The target was the ATP-dependent Clp protease adapter protein ClpS.

Target sequence: MAPTPLTKQRPSAQSAPGVSKHAQWSTVVWDDPVNTMAYVTQVFRRHFGYGLERASSLMLKVHNNGKAVVSTGPKERMEADVYAMHSYGLKATLEPVEST

Starting minibinder sequence: SREEIEAFAREKAEEVAAEEGFVLEEILEIKYWVLRDGDDDSDDNLVHFIYIRYRTHPADNPNEIWYFKRLIMQRNGSDELKITLTKKPAPNQ

Computed backbone of the complex, before any changes:
């Protein structure tokens, strides 16, 4: 099996002085009629490395609430996560994190 | 077997409803699946899931209808069940 992915050390937030754009973004997955609960759970486990309980909980939020925030972080990472969700056949959007 | 799992899920929904002060009226949906939580193909790594959606009323207020959605999880070979609310229930009209 492949080894645990290396943890990348990202640049300090101080490297973007004076710009207060959205520092945090969300990958939001939306409910859809095609993908089974089991499949969605497995996508979250395999892509994000989440444990079964967390992946199941996120899947249930998608199923019951219509959507769930499945990941947060820098925009580029969330763009990659959205792309990955699309490649798995899931409906996903990139959204900035707000105070609410 | 599938039939045994569905009968088990109905029994658990009724038990949990009674414990919480509700009367089970109707099972609306039962879904069952199995996922592997481990890298080898041991049967001990299989986890069984039952999602149930059901309608109730409070035992002391039969004019109110409450909907519940729960997930039951059990690792294969375990006596332990995890039964969780998947959405906070609320009365509906």

All structures and outcomes described here were computed, not measured by experiment.

## Trial 1: Positions 33, 71 and 89

Three swaps were made in the binder: Trp33 to Phe, Leu71 to Phe and Pro89 to Arg. Trp33, on strand 1, lay against the target's Met37, Ala38 and Met59, and Leu71, on strand 3, against its Leu60. Pro89, on strand 4, had no lasting contact with the target.

The predicted effect on target engagement was an improvement over the starting design, and this variant became the running best. The smaller Phe33 kept target Met37 and Ala38 but gave up Met59, while the larger Phe71 reached target Ser56 and Met59 as well as Leu60. The two rings may have shared this largely nonpolar surface better, though this trial alone could not assign the credit.

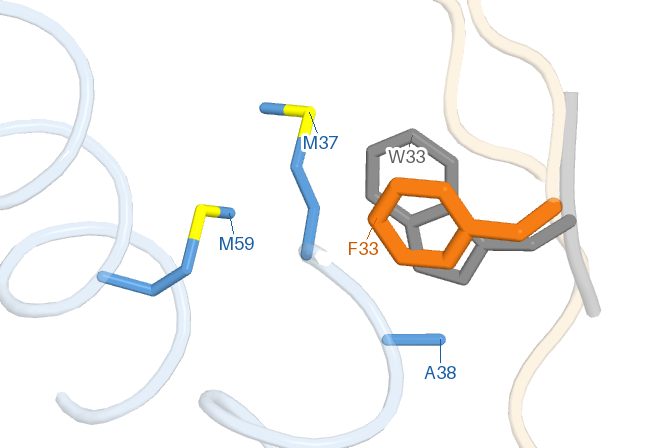
Binder Trp33 to Phe beside target Met37, Ala38 and Met59, with the old side chain in gray, the new one in orange and the target's residues in blue. Each close-up shows one of several predicted models, with close polar atoms joined by dashes; only those that persist from model to model count as bonds in the text.

## Trial 2: Position 79

The swap Asp79 to Pro changed a binder loop residue that made no regular contact with the target. With proline in place, predicted binding stayed about level, and the swap was not kept. Pro79 was equally uninvolved with the target. Proline restricts the backbone, but any stiffening of this loop brought no evident benefit.

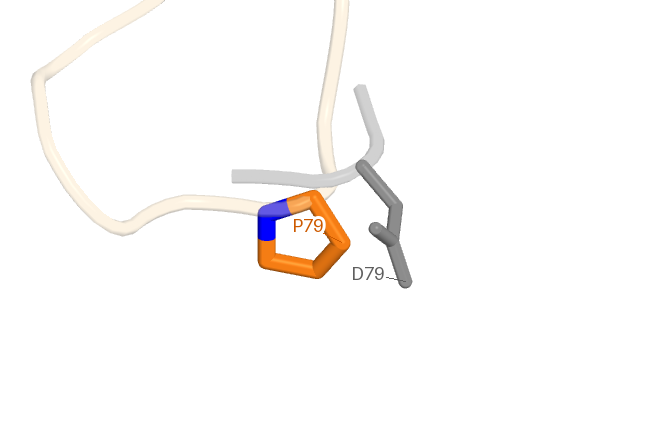
Binder Asp79 to Pro, with no target residue near enough to draw.

## Trial 3: Position 37

Asp37 to Gln replaced a binder loop residue that formed a salt bridge with target Arg45 and rested against target Leu52. Predicted affinity decreased sharply from the running best, and Asp37 stayed. The variant could not be placed reliably on the target, so its contacts were unknown. Glutamine can form hydrogen bonds but is neutral, which suggested that the negative charge facing Arg45 mattered.

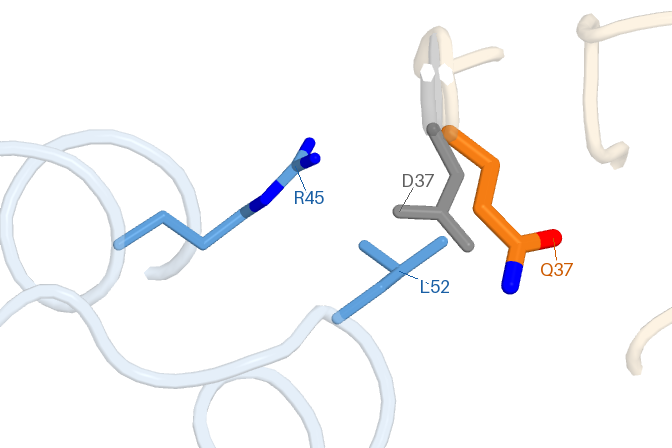
Binder Asp37 to Gln, with target Arg45 and Leu52.

## Trial 4: Positions 31, 37 and 73

This trial combined Lys31 to Ile, Asp37 to Leu and Met73 to Gln in the binder. Lys31 grazed target Met37, Asp37 paired with target Arg45 and touched Leu52, and Met73 lay against target Glu53.

Modelled target engagement was greatly reduced relative to the running best, and all three swaps were dropped. No dependable bound arrangement emerged. Leucine cannot form a salt bridge, so the lost charge at position 37 was a likely cause, although the other swaps may have contributed.

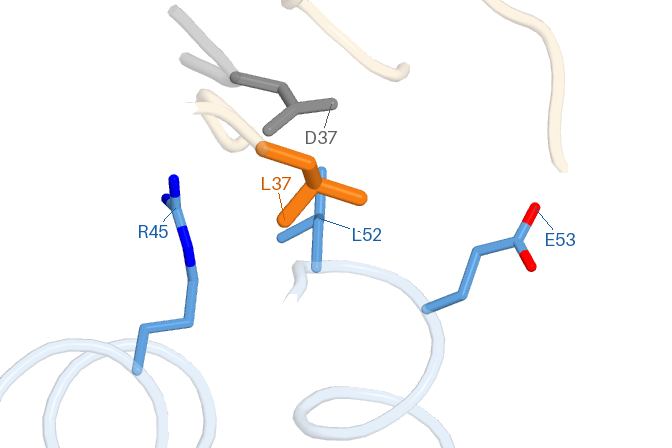
Binder Asp37 to Leu, with the variant laid onto the earlier design's pose, beside target Arg45, Leu52 and Glu53.

## Trial 5: Position 35

Leu35 to Trp enlarged a side chain on the binder's strand 1 that sat against target Thr41, Gln42 and Leu52. With tryptophan in place, predicted binding fell far below the running best, so Leu35 was retained. The binder's position on the target became uncertain. The rigid indole was probably too bulky for a space between helical residues that accommodated leucine.

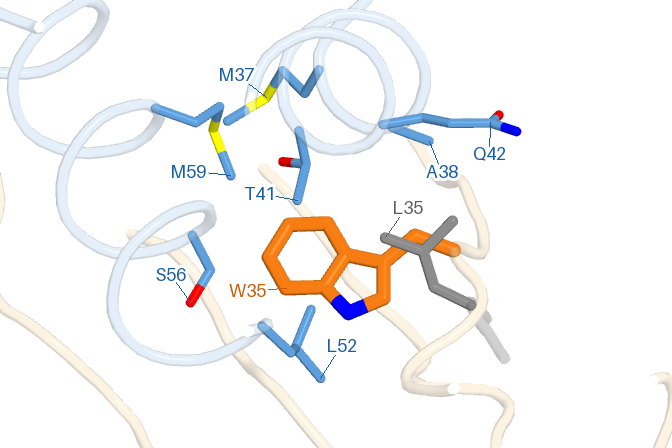
Binder Leu35 to Trp, with target residues including Thr41, Gln42 and Leu52.

## Trial 6: Position 37

Asp37 to Tyr put an aromatic ring where the binder's aspartate met target Arg45 and Leu52. With the running best as reference, computed affinity decreased steeply, and the swap was discarded. There was no trustworthy complex to inspect. An aromatic ring can stack against arginine, but here that apparently offered no substitute for a small, negatively charged group.

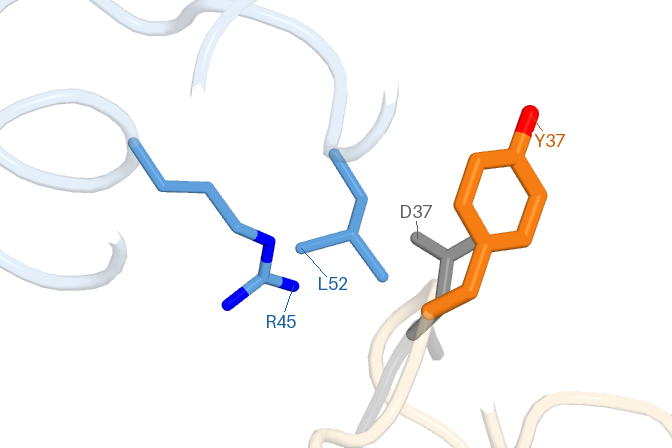
Binder Asp37 to Tyr, with target Arg45 and Leu52.

## Trial 7: Position 69

Lys69 to Gln altered a residue on the binder's strand 3 that only brushed target Asn64. Predicted target engagement was comparable to the running best, which was left unchanged. Gln69 made the same marginal contact, suggesting that little depended on a positive charge beside this neutral target residue.

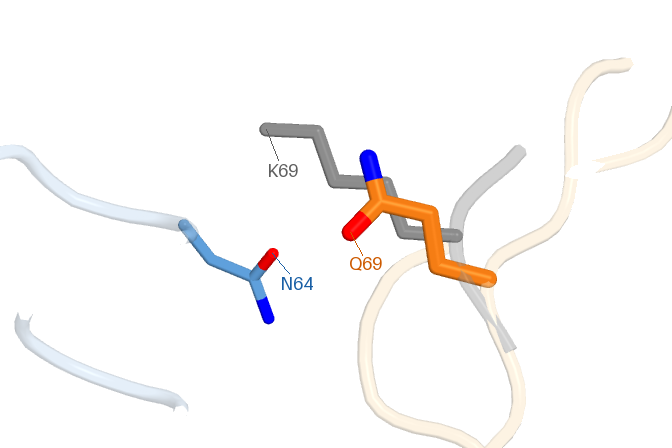
Binder Lys69 to Gln, with target Asn64.

## Trial 8: Position 50

Ile50 to Thr changed a residue on the binder's strand 2 with no persistent target contact. With threonine in place, predicted binding rose, and this design became the running best.

Thr50 did not engage the target either, but binder Met73 gained a contact with target Leu52. Side chains alternate between the faces of a strand, so position 50 presumably pointed away from its interface neighbors, Phe49 and Tyr51. The swap may have adjusted how the sheet sat on the target.

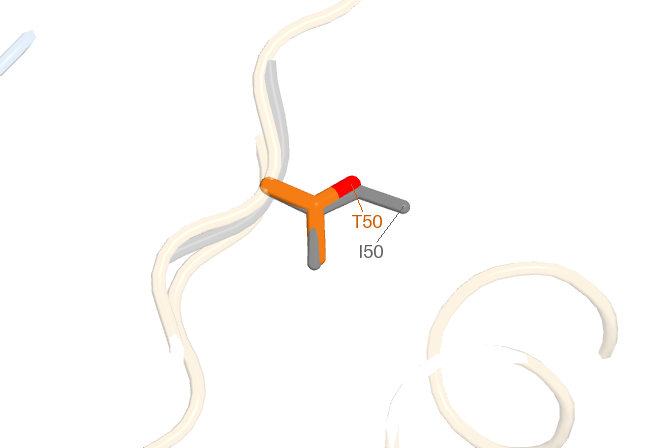
Binder Ile50 to Thr, with no target residue within drawing range.

## Trial 9: Position 33

Phe33 to Trp restored the binder's original residue where phenylalanine lay against target Met37 and Ala38. Expected affinity decreased relative to the running best, and Phe33 was kept.

Trp33 touched the same target residues, but its neighbors' contacts changed. Binder Lys31 lost target Met37, while binder Tyr51 lost target Leu60 and moved its hydrogen bond from target Asn64 to His63. The larger ring seemed to disturb the surrounding packing without gaining a new partner.

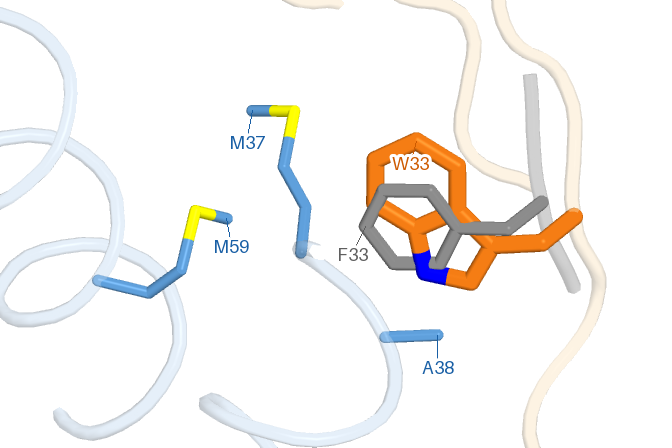
Binder Phe33 to Trp, with target Met37, Ala38 and Met59.

## Trial 10: Position 28

Leu28 to Val shortened a side chain on the binder's strand 1 that had no sustained contact with the target. The swap left computed target engagement close to that of the running best and was not adopted. Val28 also stayed out of the interface, and valine's general preference for strands gave no apparent advantage.

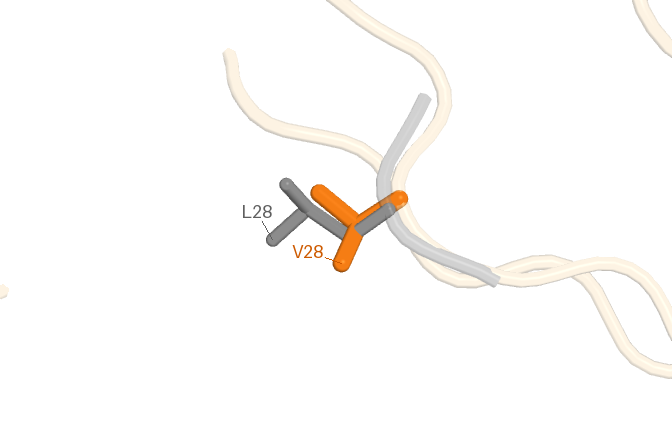
Binder Leu28 to Val, with no target residue close enough to show.

## Trial 11: Position 82

Lys82 to Arg replaced a residue on the binder's strand 4 that lay against target Glu53 and formed a salt bridge with it. With arginine in place, modelled binding fell, and the running best kept its lysine.

Arg82 made no stable target contact. Elsewhere, binder Lys69, Met73 and Thr84 lost their respective contacts with target Asn64, Leu52 and Leu60, while binder Leu85 picked up Leu60. Charge alone was evidently insufficient: arginine's longer reach and broad, flat end may have fitted poorly beside Glu53.

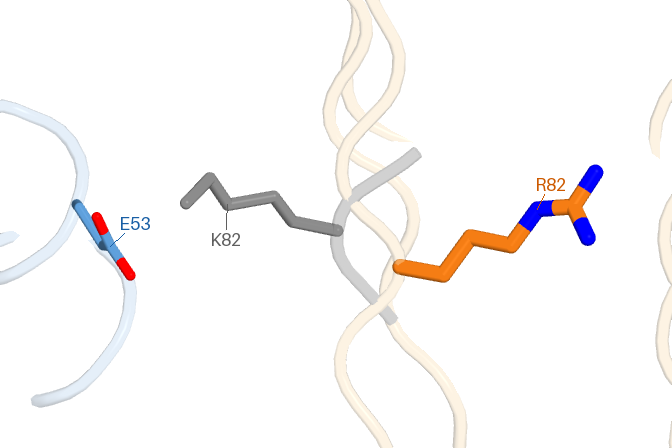
Binder Lys82 to Arg, with target Glu53.

## Trial 12: Position 51

Tyr51 to Phe removed a hydroxyl from the binder's strand 2. The tyrosine sat against target Met37, Leu60 and His63 and hydrogen-bonded to target Asn64. Predicted affinity was roughly maintained, and the running best stood. Phe51 preserved the packing without the hydrogen bond, so the ring probably supplied most of this position's value. A hydrogen bond can add little when its partners could bond to water instead.

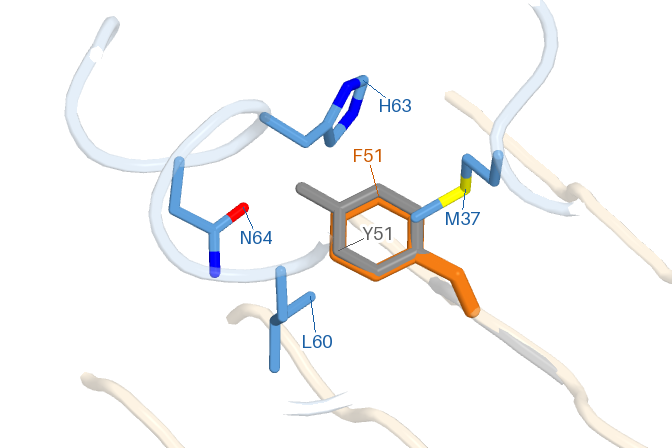
Binder Tyr51 to Phe, with target Met37, Leu60, His63 and Asn64.

## Trial 13: Position 70

Arg70 to Ala trimmed a side chain on the binder's strand 3 that had no regular partner on the target. Predicted target engagement improved, and Ala70 was carried forward in the new running best. The alanine had no such partner either, so the contacts did not explain the gain. An indirect effect on the strand bearing Phe71 was one possibility.

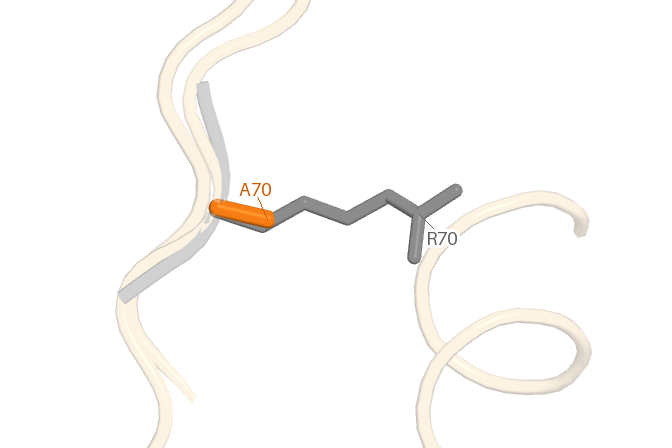
Binder Arg70 to Ala, with no target residue near enough to draw.

## Trial 14: Position 36

Arg36 to Glu reversed the charge of a binder residue on strand 1 that made a backbone hydrogen bond to target Arg45. With glutamate in place, computed binding stayed about level with the running best, and the swap was set aside. Glu36 kept the same bond. A contact made through the backbone need not depend on the side chain, which likely explained the tolerance.

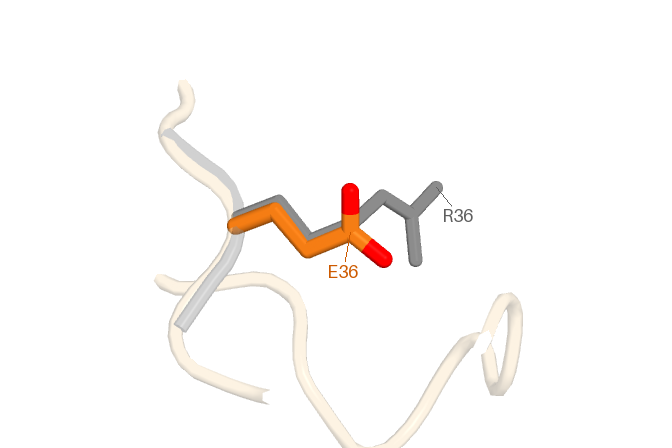
Binder Arg36 to Glu, with no target residue within drawing range.

## Trial 15: Position 71

Phe71 to Leu returned this binder position to its starting residue. In the running best, the ring spanned target Met37, Ser56, Met59 and Leu60. Following the swap, predicted affinity decreased greatly, and Phe71 remained.

Leu71 reached only target Ser56 and Leu60, and binder Lys31 also lost target Met37. A new hydrogen bond from binder Thr86 to target Asn64 did not compensate. Aromatic rings pack favorably against methionine, so covering the target's Met37 and Met59 was probably what made phenylalanine valuable here.

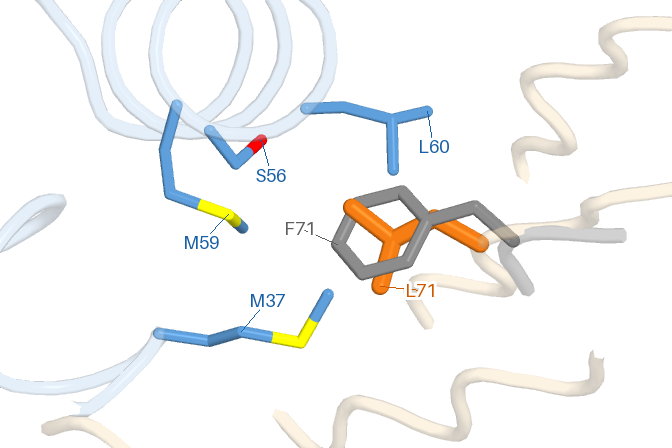
Binder Phe71 to Leu, with target Met37, Ser56, Met59 and Leu60.

## Trial 16: Positions 49, 69 and 86

The binder received Phe49 to Tyr, Lys69 to Arg and Thr86 to His. Phe49 rested on target Leu52 and Ser56, Lys69 by now lay against target Asn64, and Thr86 just reached that asparagine.

Modelled target engagement was much reduced relative to the running best, and none of the swaps was kept. Tyr49 retained the same partners, and His86 grazed target Asn64 and Asn65. Arg69 still lay against target Asn64 and added hydrogen bonds to it and to the backbone of His63. These contacts did not account for the loss. Burying the new hydroxyl at position 49 might have been costly, but no swap was tested alone.

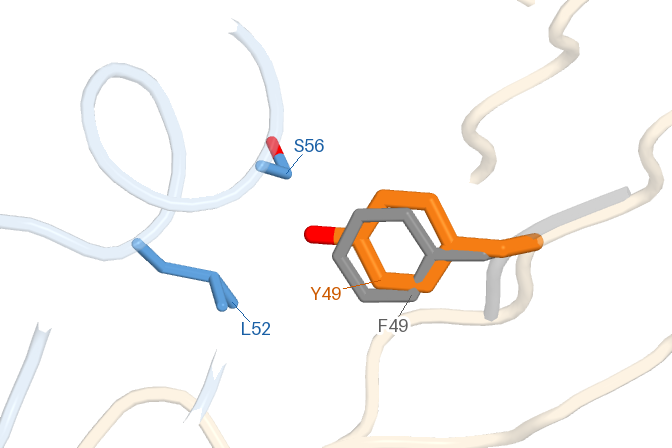
Binder Phe49 to Tyr, with target Leu52 and Ser56.

## Trial 17: Positions 37, 38 and 69

The binder swaps were Asp37 to Glu, Gly38 to Gln and Lys69 to Thr. Asp37 formed its salt bridge with target Arg45 and touched Leu52, Gly38 had no consistent target contact, and Lys69 met target Asn64.

With all three in place, predicted binding stayed about level, and the running best was unchanged. Glu37 kept target Leu52 and made a backbone hydrogen bond to Arg45 in place of the salt bridge. Gln38 brushed target Arg45, and Thr69 both touched and hydrogen-bonded to target Asn64. Glutamate was the only tolerated replacement at position 37 and the only acidic one. Negative charge may therefore have mattered more than the particular salt bridge, although the accompanying swaps could have compensated for a loss.

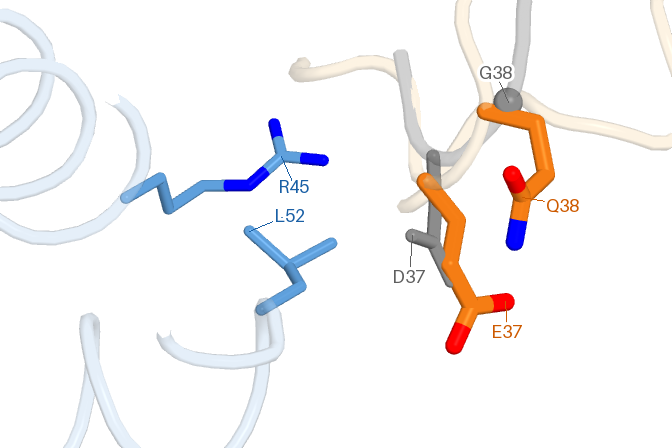
Binder Asp37 to Glu and Gly38 to Gln, with target Arg45 and Leu52.

## Trial 18: Positions 33, 35 and 86

Phe33 to Trp, Leu35 to Thr and Thr86 to Leu were made together in the binder. Phe33 covered target Met37 and Ala38, Leu35 met target Thr41, Gln42 and Leu52, and Thr86 skimmed target Asn64.

Computed affinity decreased from the running best, and the swaps were dropped. Trp33 kept the same partners and Leu86 settled against target Asn64, but Thr35 made only glancing contact with target Gln42, Arg45 and Leu52. Binder Lys31, Phe49 and Tyr51 lost target Met37, Ser56 and Leu60, respectively, and Tyr51 gained a hydrogen bond to target His63. Much of this echoed Trp33 alone in trial 9, and the smaller, polar Thr35 may also have loosened the fit.

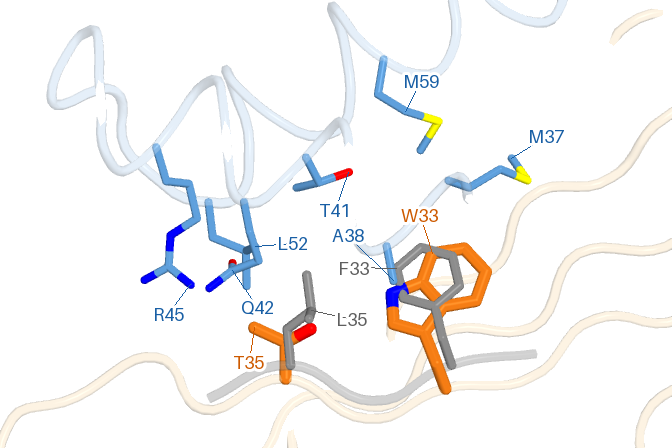
Binder Leu35 to Thr and Phe33 to Trp, with target Met37, Ala38, Thr41, Gln42, Arg45, Leu52 and Met59.

## The resulting design

The overall best was the design from trial 13, carrying Trp33 to Phe, Ile50 to Thr, Arg70 to Ala, Leu71 to Phe and Pro89 to Arg. Its predicted binding was far better than that of the start, and its interface was modelled with confidence. The swap at position 89 was never tested alone.

Final sequence: SREEIEAFAREKAEEVAAEEGFVLEEILEIKYFVLRDGDDDSDDNLVHFTYIRYRTHPADNPNEIWYFKAFIMQRNGSDELKITLTKKRAPNQ

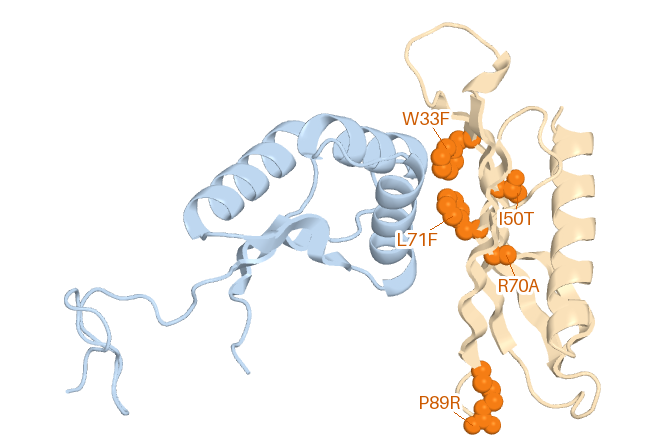
The whole final complex, with the target in pale blue, the binder in pale orange and the side chains that differ from the start as orange spheres.

## What ClpS wanted from a binder

The predictions favored a sheet that laid well-fitted nonpolar side chains across the target's helices. The clearest preferences were phenylalanine over leucine at binder position 71, against target Met37, Ser56, Met59 and Leu60, and phenylalanine over tryptophan at 33, against target Met37 and Ala38. Leucine suited binder position 35, and either tyrosine or phenylalanine served at 51. Phenylalanine was the safer choice at 49, though that evidence came from a combined trial.

Around this patch, the predictions favored an acidic residue at binder position 37 near target Arg45, and lysine at 82 opposite target Glu53. Binder Thr50 and Ala70 helped without steady contacts of their own, while the single swaps at 28, 36, 69 and 79 made little difference. The binder changes to avoid, by these predictions, were a neutral residue at 37, tryptophan at 33 or 35, leucine at 71 and arginine at 82.